The target is ATP synthase protein I from Negativicutes, possibly a single domain of it.

Target sequence: MEDDDKRQLFSALGLAGTIGLHMAVSVAVGLFGGRMVDNWLNTHPWATVAGIVLGMVSGLWSTYKRIVGK

Starting minibinder sequence: SEIEEKYEEIEARIAATDSKNEAIDLIVEFFLFVAFKGAGAAIEAYKELLKAEGMEEEAEETGAMLAEPPKEGILFTGGFLKYLLLEKYIHN

Computed backbone of the complex, before any changes:
């Protein structure tokens, strides 16, 4: 494997970390933000689940955007 | 931190390999590590919040239910990431 290929793969490694962090933050936002909405609307646990699902969809789109480029 | 240690481990393994396929697998492994570690921490923090509110039994049941969408989502995204990396760096 050439040095230029390794540089590209190291860049991809950083992107993978960013995507993983996005997923983790999405789960956190869904859990805590969704609980606040569930408390207000008395919908437990539906807003929390929706938040997590939307976060996963956002992460999937972020994966596509970051890897495929612009 | 654990994530920085994992990053350095994966980085060293990518540097040592001559296989692009192995390097892509290592990148996906790092994604999975970060995502599962962070999501797990968030779920545990949520369960502790429920326990602090006096909802210990609900914390265990709700925690188990809320862990499934993240598990499935992270695994699916890992597969998608692997596919995209293979197309970009191997089949391109």
């Amino acid at each position: 494997m050439e040095d230029d290929d390794k540089r590209q793969l190291f860049s991809a490694l950083g992107l993978a970390g960013t995507i993983g962090l996005h997923m983790a933050v999405s789960v956190a936002v869904g859990l805590f933000g969704g609980r606040m909405v569930d408390n207000w609307l008395n919908t437990h646990p539906w807003a929390t689940v929706a938040g997590i699902v939307l976060g996963m969809v956002s992460g999937l789109w972020s994966t596509y955007k970051r890897i495929v480029g612009k | 931190s654990e994530i920085e240690e994992k990053y350095e481990e994966i980085e060293a393994r990518i540097a040592a390999t001559d296989s692009k396929n192995e390097a892509i697998d290592l990148i996906v492994e790092f994604f999975l590590f970060v995502a599962f570690k962070g999501a797990g921490a968030a779920i545990e923090a949520y369960k502790e919040l429920l326990k602090a509110e006096g909802m210990e039994e609900e914390a265990e049941e709700t925690g188990a239910m809320l862990a499934e969408p993240p598990k499935e989502g992270i695994l699916f995204t890992g597969g998608f990431l692997k596919y995209l990396l293979l197309e970009k760096y191997i089949h391109n």

All structures and effects on binding described here come from a prediction model, with no laboratory measurement behind them.

## Design 1

The starting binder, the first incumbent, receives A16Y, A23I, P69V and L85I. Its Leu85 rests against target Ile67, while Ala16 only grazes target Lys6, Ala23 target Leu9, and Pro69 target Ile52 and Met56. Predicted affinity falls sharply, and the mutations are dropped. The model cannot place this binder reliably, so there are no contacts to show which mutation is responsible.

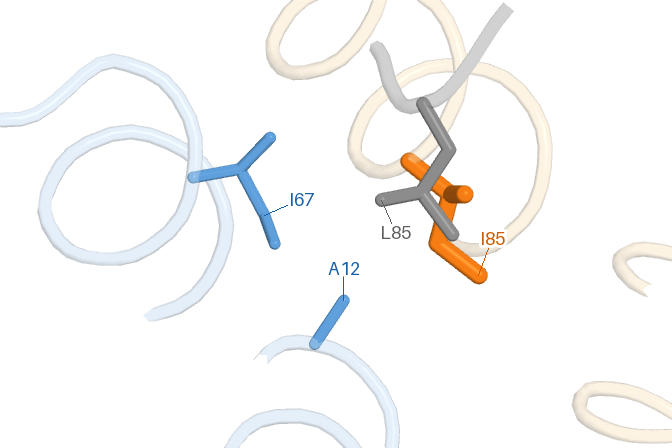
L85I near target Ala12 and Ile67, with the variant laid onto the earlier pose (old side chain gray, new one orange, target residues blue). The close-ups each come from a single predicted structure, whose polar contacts are dashed; the description keeps to bonds found in a majority of the models.

## Design 2

G73V, F80M, L81S and L84V all lie in binder helix 3. Gly73 brushes target Met23 and Met56, Phe80 meets target Leu60, Thr63 and Tyr64, and both leucines touch target Thr63 and Ile67. The result is a large fall in predicted affinity, and the incumbent stays. No dependable complex emerges. Trimming this hydrophobic cluster, or crowding the space at position 73, may be the cause.

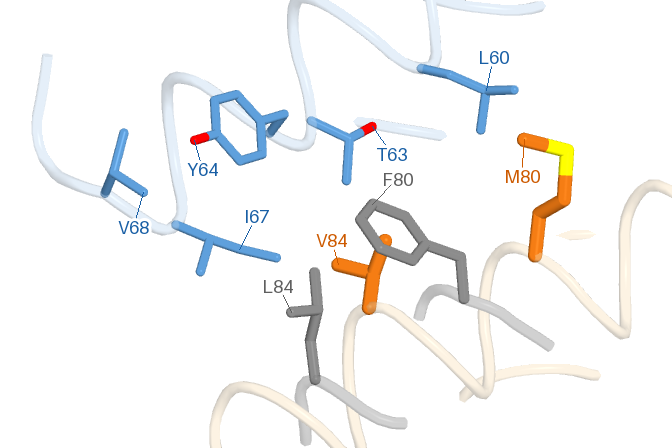
F80M and L84V with target Leu60, Thr63, Tyr64, Ile67 and Val68.

## Design 3

E11R reverses a charge in binder helix 1, where Glu11 lies against target Phe10. Predicted affinity rises, making this design the incumbent. Arg11 touches the same residue, so the contacts alone do not explain the gain. Plausibly, a positive guanidinium group suits the face of an aromatic ring better than a carboxylate does.

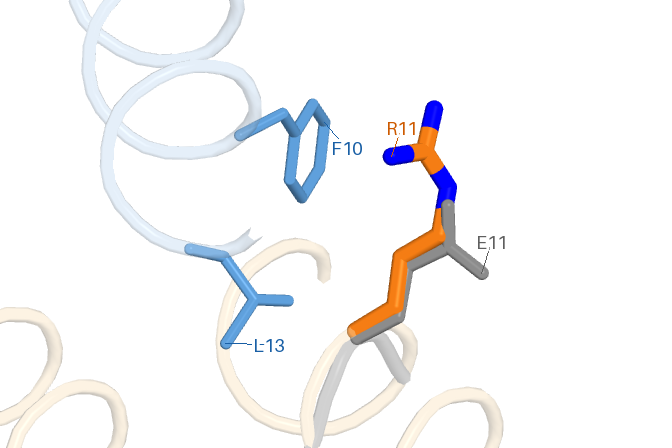
E11R with target Phe10 and Leu13.

## Design 4

P70T replaces a proline in binder helix 3 that contacts target Val27 and Ile52. Predicted affinity falls, and the proline is kept. Thr70 touches target Met56 instead. Elsewhere, binder Val34 gains target Leu21, but binder Ala45, Leu66 and Leu84 lose target Phe32, Leu31 and Val68, respectively. The scattered losses suggest that the binder sits differently, although this effect may depend on the surrounding sequence.

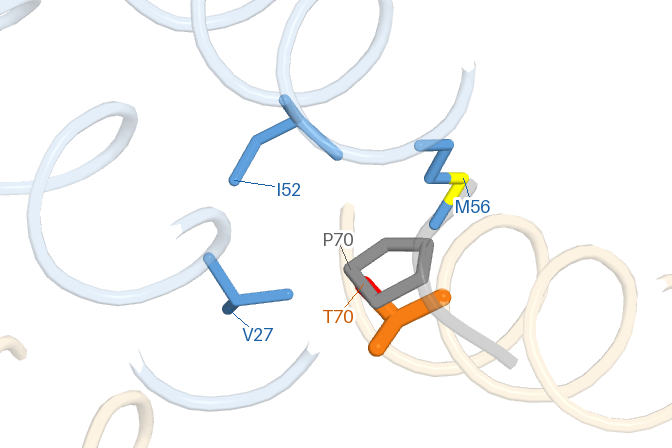
P70T with target Val27, Ile52 and Met56.

## Design 5

This design combines Y7F, A15E, F80L and Y89L. Binder Tyr7 touches target Leu13, and the Ala15 backbone hydrogen-bonds to target Lys6. Phe80 covers target Leu60, Thr63 and Tyr64, and Tyr89 meets target Gln8 and Leu9. With predicted affinity falling, the incumbent stands.

Phe7, Glu15 and Leu89 keep the old partners, and Glu15 adds target Phe10. Leu80, however, only skims target Leu60, and binder Leu84 loses target Thr63 and Val68. Removing the ring at position 80 is a likely cost, though it is not tested alone.

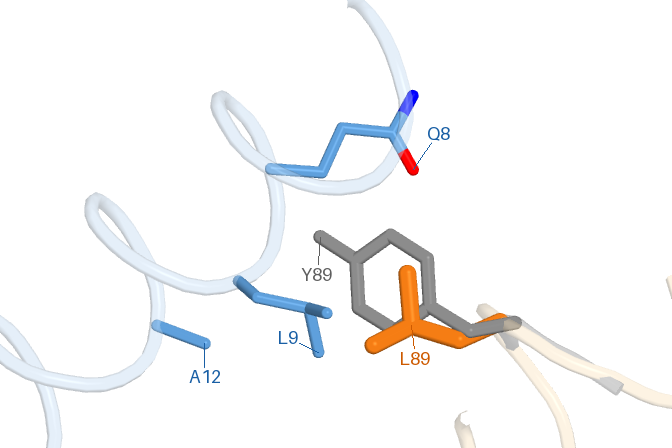
Y89L with target Gln8, Leu9 and Ala12.

## Design 6

The mutations are A15K, A35P, A39W and L66H. Binder Ala15 bonds through its backbone to target Lys6, Ala35 sits against target Gly20, Ala39 against target Val27, and Leu66 against target Leu31, Thr48 and Ile52. Predicted affinity falls steeply, so none is kept.

Lys15 adds target Phe10, Pro35 adds target Ala24, and Trp39 adds target Ala28 and Leu31, but His66 retains only Leu31. Binder Phe31, Ala42 and Ala45 also lose contacts. Proline and the bulky tryptophan may distort or displace helix 2, while histidine is probably too polar for its site.

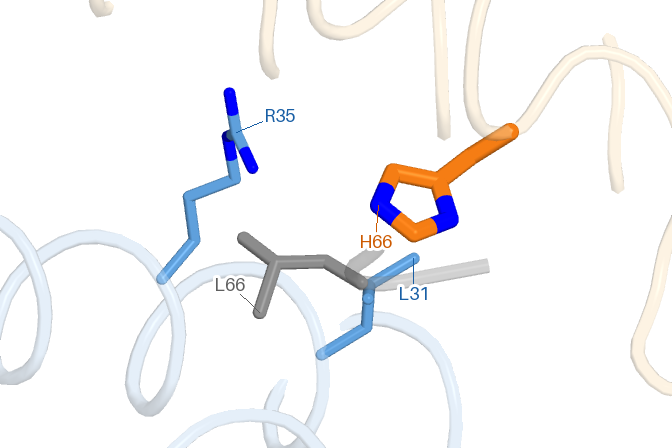
L66H with target Leu31 and Arg35, the old binder laid onto the new pose.

## Design 7

R11W, L50S, L66W and P70L span all three binder helices. Arg11 contacts target Phe10, and Leu50 target Arg35. Leu66 touches target Leu31, Thr48 and Ile52, and Pro70 target Val27 and Ile52. A large fall in predicted affinity leaves the incumbent in place.

Trp11 adds target Leu13, and Ser50 hydrogen-bonds to Arg35. Trp66 trades target Leu31 for Val49, and Leu70 trades target Ile52 for Met56. Meanwhile, binder Phe31 loses target Ala16 and Met23, and binder Ala35 loses target Gly20. The larger side chains may prop the middle of the interface apart.

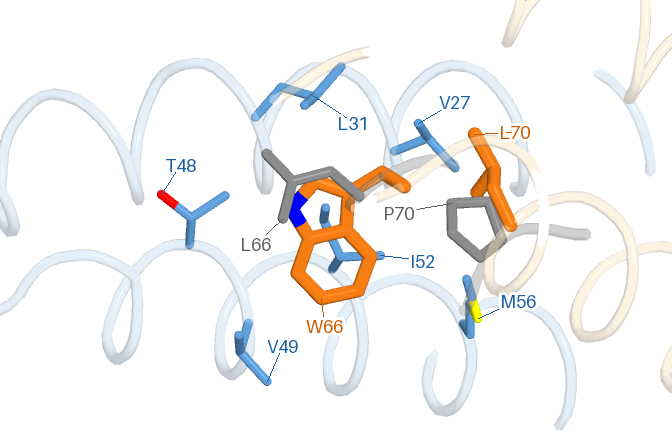
L66W and P70L with target Val27, Leu31, Thr48, Val49, Ile52 and Met56.

## Design 8

F36L and P69I alter two binder residues with little hold on the target. Phe36 in helix 2 has no consistent partner, and Pro69 in helix 3 just reaches target Ile52 and Met56. Predicted affinity rises, and both mutations join the incumbent.

Leu36 still lacks a partner, but Ile69 settles against target Ile52 and binder Ile74 gains target Met23. Better hydrophobic packing and a more regular helix 3 could explain the gain, though F36L may contribute indirectly.

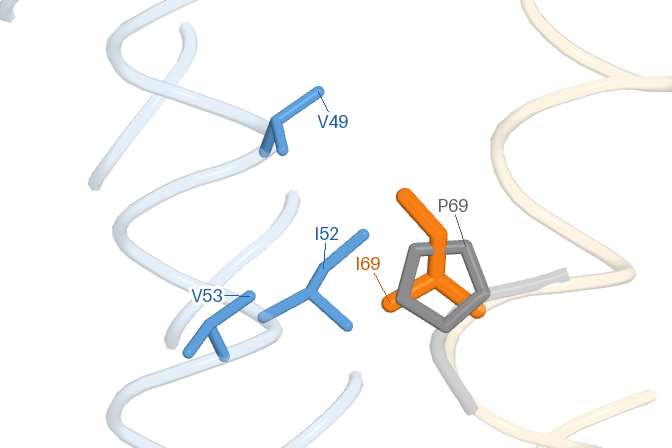
P69I with target Val49, Ile52 and Val53.

## Design 9

Here the binder receives R11F, I14A, F30L and E53D. Arg11 touches target Phe10, Ile14 target Phe10 and Leu13, and Phe30 target Leu13 and Gly17, while Glu53 forms a salt bridge with target Arg35. Predicted affinity falls far below the incumbent's, and the set is discarded.

Phe11 adds target Leu13, while Ala14 leaves it and contacts target Lys6, Leu9 and Phe10. Leu30 no longer reaches Gly17, Asp53 loses the salt bridge, and binder Tyr7 loses Leu13. Shortening several interface side chains together probably loosens the fit.

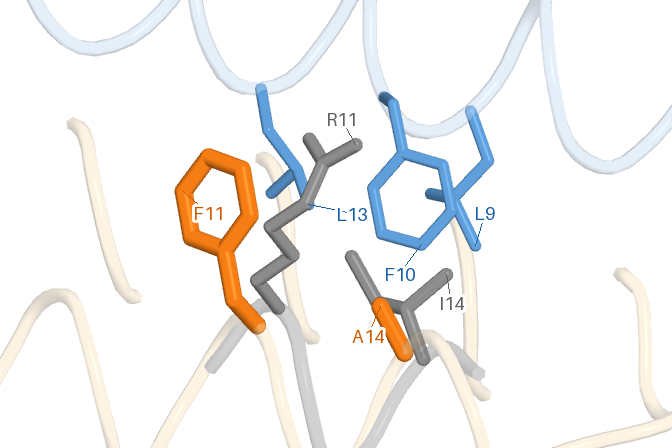
I14A and R11F with target Leu9, Phe10 and Leu13.

## Design 10

P70T returns, now in a binder carrying Leu36 and Ile69. Pro70 again starts against target Val27 and Ile52. This time predicted affinity is essentially unchanged, and the incumbent is retained. Thr70 keeps Val27 but not Ile52, and contacts elsewhere are both gained and lost. The contrast with design 4 suggests that the cost of threonine depends on context, perhaps on whether a proline precedes it.

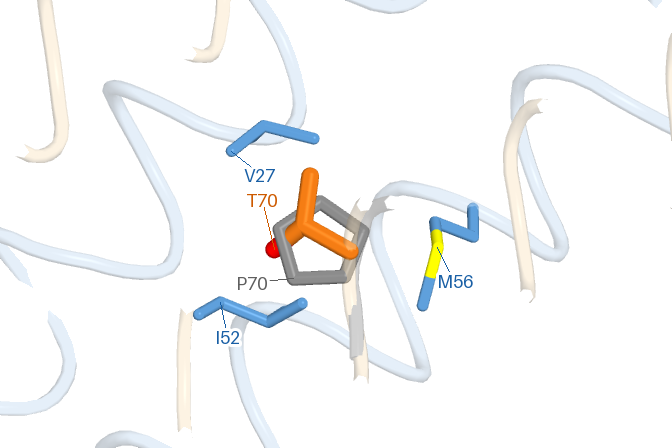
P70T beside target Val27, Ile52 and Met56.

## Design 11

T17I, F30Y, G38K and P70I are made together. Binder Thr17, in a loop, has a backbone hydrogen bond to target Lys6. Phe30 lies on target Leu13 and Gly17, Gly38 grazes target Ala24, and Pro70 meets target Val27 and Ile52. Predicted affinity rises, and this design becomes the incumbent.

Ile17 and Tyr30 keep the same partners, and Lys38 only brushes target Leu21 and Ala24. Ile70 holds both Val27 and Ile52 while adding target Met56, which neither threonine nor leucine did. Helix 2 contacts also shift, with binder Ala39 moving from target Val27 to Ala24. The fit of Ile70 to this hydrophobic patch is a plausible contributor, but no design isolates it.

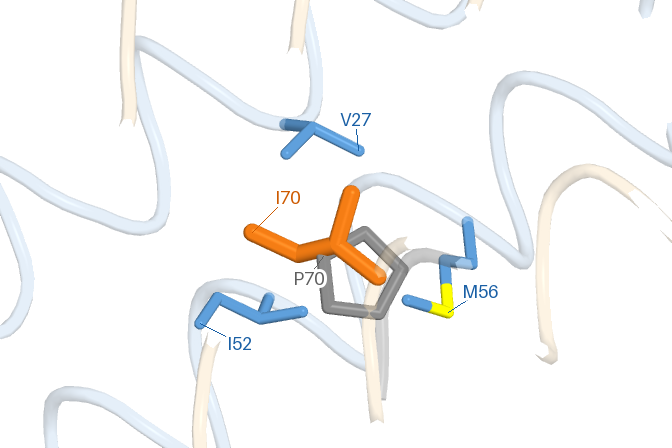
P70I with target Val27, Ile52 and Met56.

## Design 12

E53Q neutralizes the binder glutamate paired with target Arg35, and F76Y adds a hydroxyl to a ring resting on target Leu60. Predicted affinity holds about level, and neither is adopted. Gln53 hydrogen-bonds to Arg35, and Tyr76 stays on Leu60. A neutral polar group with enough reach may be able to stand in for the salt bridge.

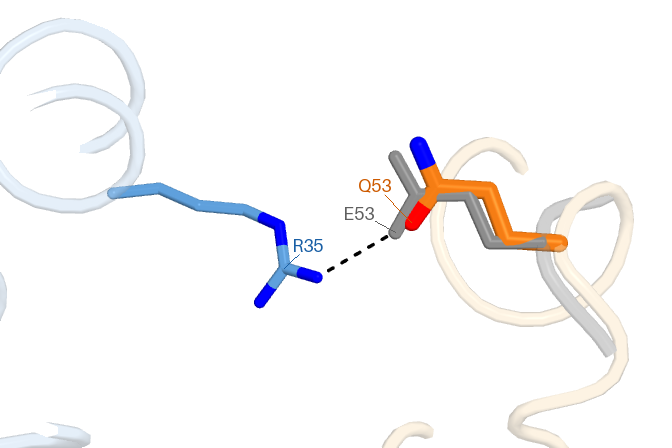
E53Q with target Arg35.

## Design 13

I17T restores the binder's original loop residue, where Ile17 hydrogen-bonds through its backbone to target Lys6. There is no clear change in predicted affinity, so Ile17 stays. Thr17 makes the same bond, and binder Leu84 gains target Val68. The gain in design 11 therefore probably comes from among its other mutations.

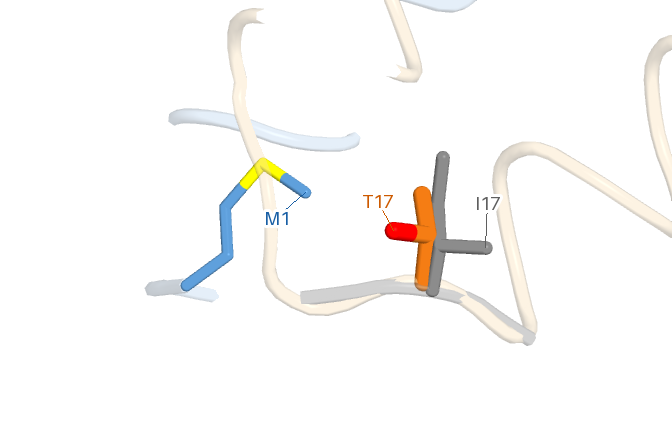
I17T with target Met1.

## Design 14

Y7R and Y89Q replace tyrosines near opposite ends of the binder chain. Tyr7 lies against target Leu13, and Tyr89 against target Gln8 and Leu9. Predicted affinity falls, and both tyrosines remain. Arg7 scarcely reaches Leu13 and Gln89 has no lasting contact, although binder Ile14 gains Leu9. Flexible polar side chains probably cover these target leucines poorly, but the two effects cannot be separated.

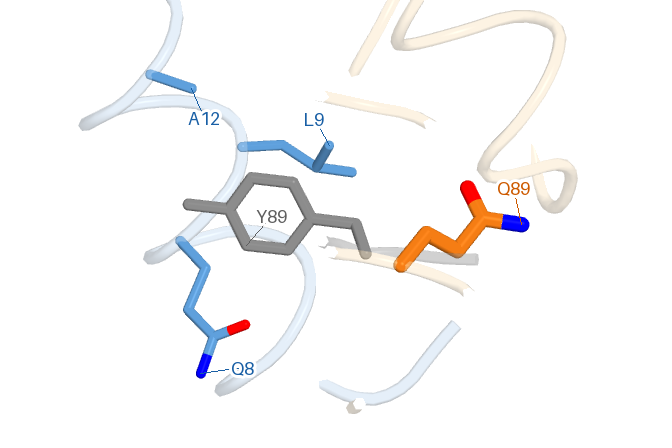
Y89Q with target Gln8, Leu9 and Ala12.

## Design 15

A15V enlarges the alanine in binder helix 1 whose backbone bonds to target Lys6. Predicted affinity stays much the same, and the incumbent is kept. Val15 preserves the bond and also touches target Phe10, an extra contact that seems to bring little net benefit.

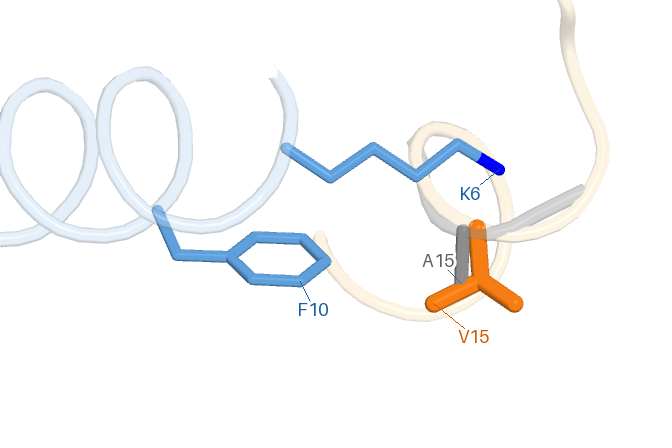
A15V with target Lys6 and Phe10.

## Design 16

A15L is paired with A45G. Binder Ala15 makes its backbone bond to target Lys6, while Ala45 in helix 2 lightly touches target Phe32. The pair leaves predicted affinity about where it was and is not carried forward. Leu15 keeps the bond and adds target Phe10, Gly45 still grazes Phe32, and binder Tyr89 loses target Leu9. Both mutations may be tolerated, or their effects may cancel.

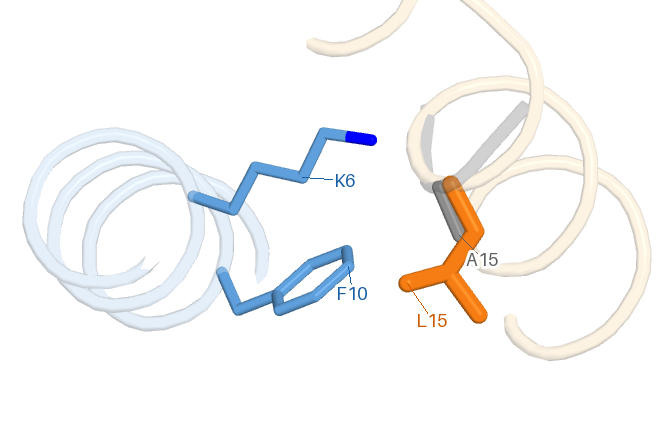
A15L with target Lys6 and Phe10.

## What the predictions favor

The best overall is design 11, which carries E11R, T17I, F30Y, F36L, G38K, P69I and P70I. Its predicted affinity is far above the starting binder's, and its interface is modelled with confidence.

Final sequence: SEIEEKYEEIRARIAAIDSKNEAIDLIVEYFLFVALKKAGAAIEAYKELLKAEGMEEEAEETGAMLAEIIKEGILFTGGFLKYLLLEKYIHN

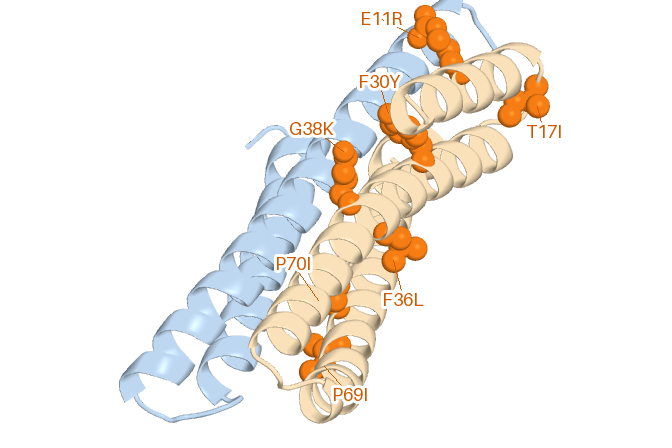
The final complex, with the target pale blue, the binder pale orange and side chains that differ from the start as orange spheres.

The predictions favor a long, mostly hydrophobic binder face. Binder Tyr7, Ile10, Ile14, Ile27, Tyr30 and Tyr89 cover the region around target Leu9, Phe10 and Leu13. Small residues at binder positions 35, 39 and 42 fit against target Gly20, Ala24 and Ala28. In helix 3, aliphatic Leu66 and Ile70 cover the patch around target Ile52, and the best design has isoleucine in place of both prolines. Aromatic Phe80 and leucines 81, 84 and 85 cover the target from Leu60 to Ile67.

Among polar binder residues, arginine at 11 beside target Phe10 is the only gain traced to a single mutation. Lys20 pairs with target Asp5, the backbone at 15 and 17 bonds to target Lys6, and either glutamate or glutamine at 53 reaches target Arg35.

The warnings come from combined mutations and are less certain individually. The predictions argue against shrinking binder positions 14, 30, 53 or the Phe80 cluster, replacing Tyr7 and Tyr89 with flexible polar residues, putting proline or tryptophan among the small residues of helix 2, and placing histidine or tryptophan at 66.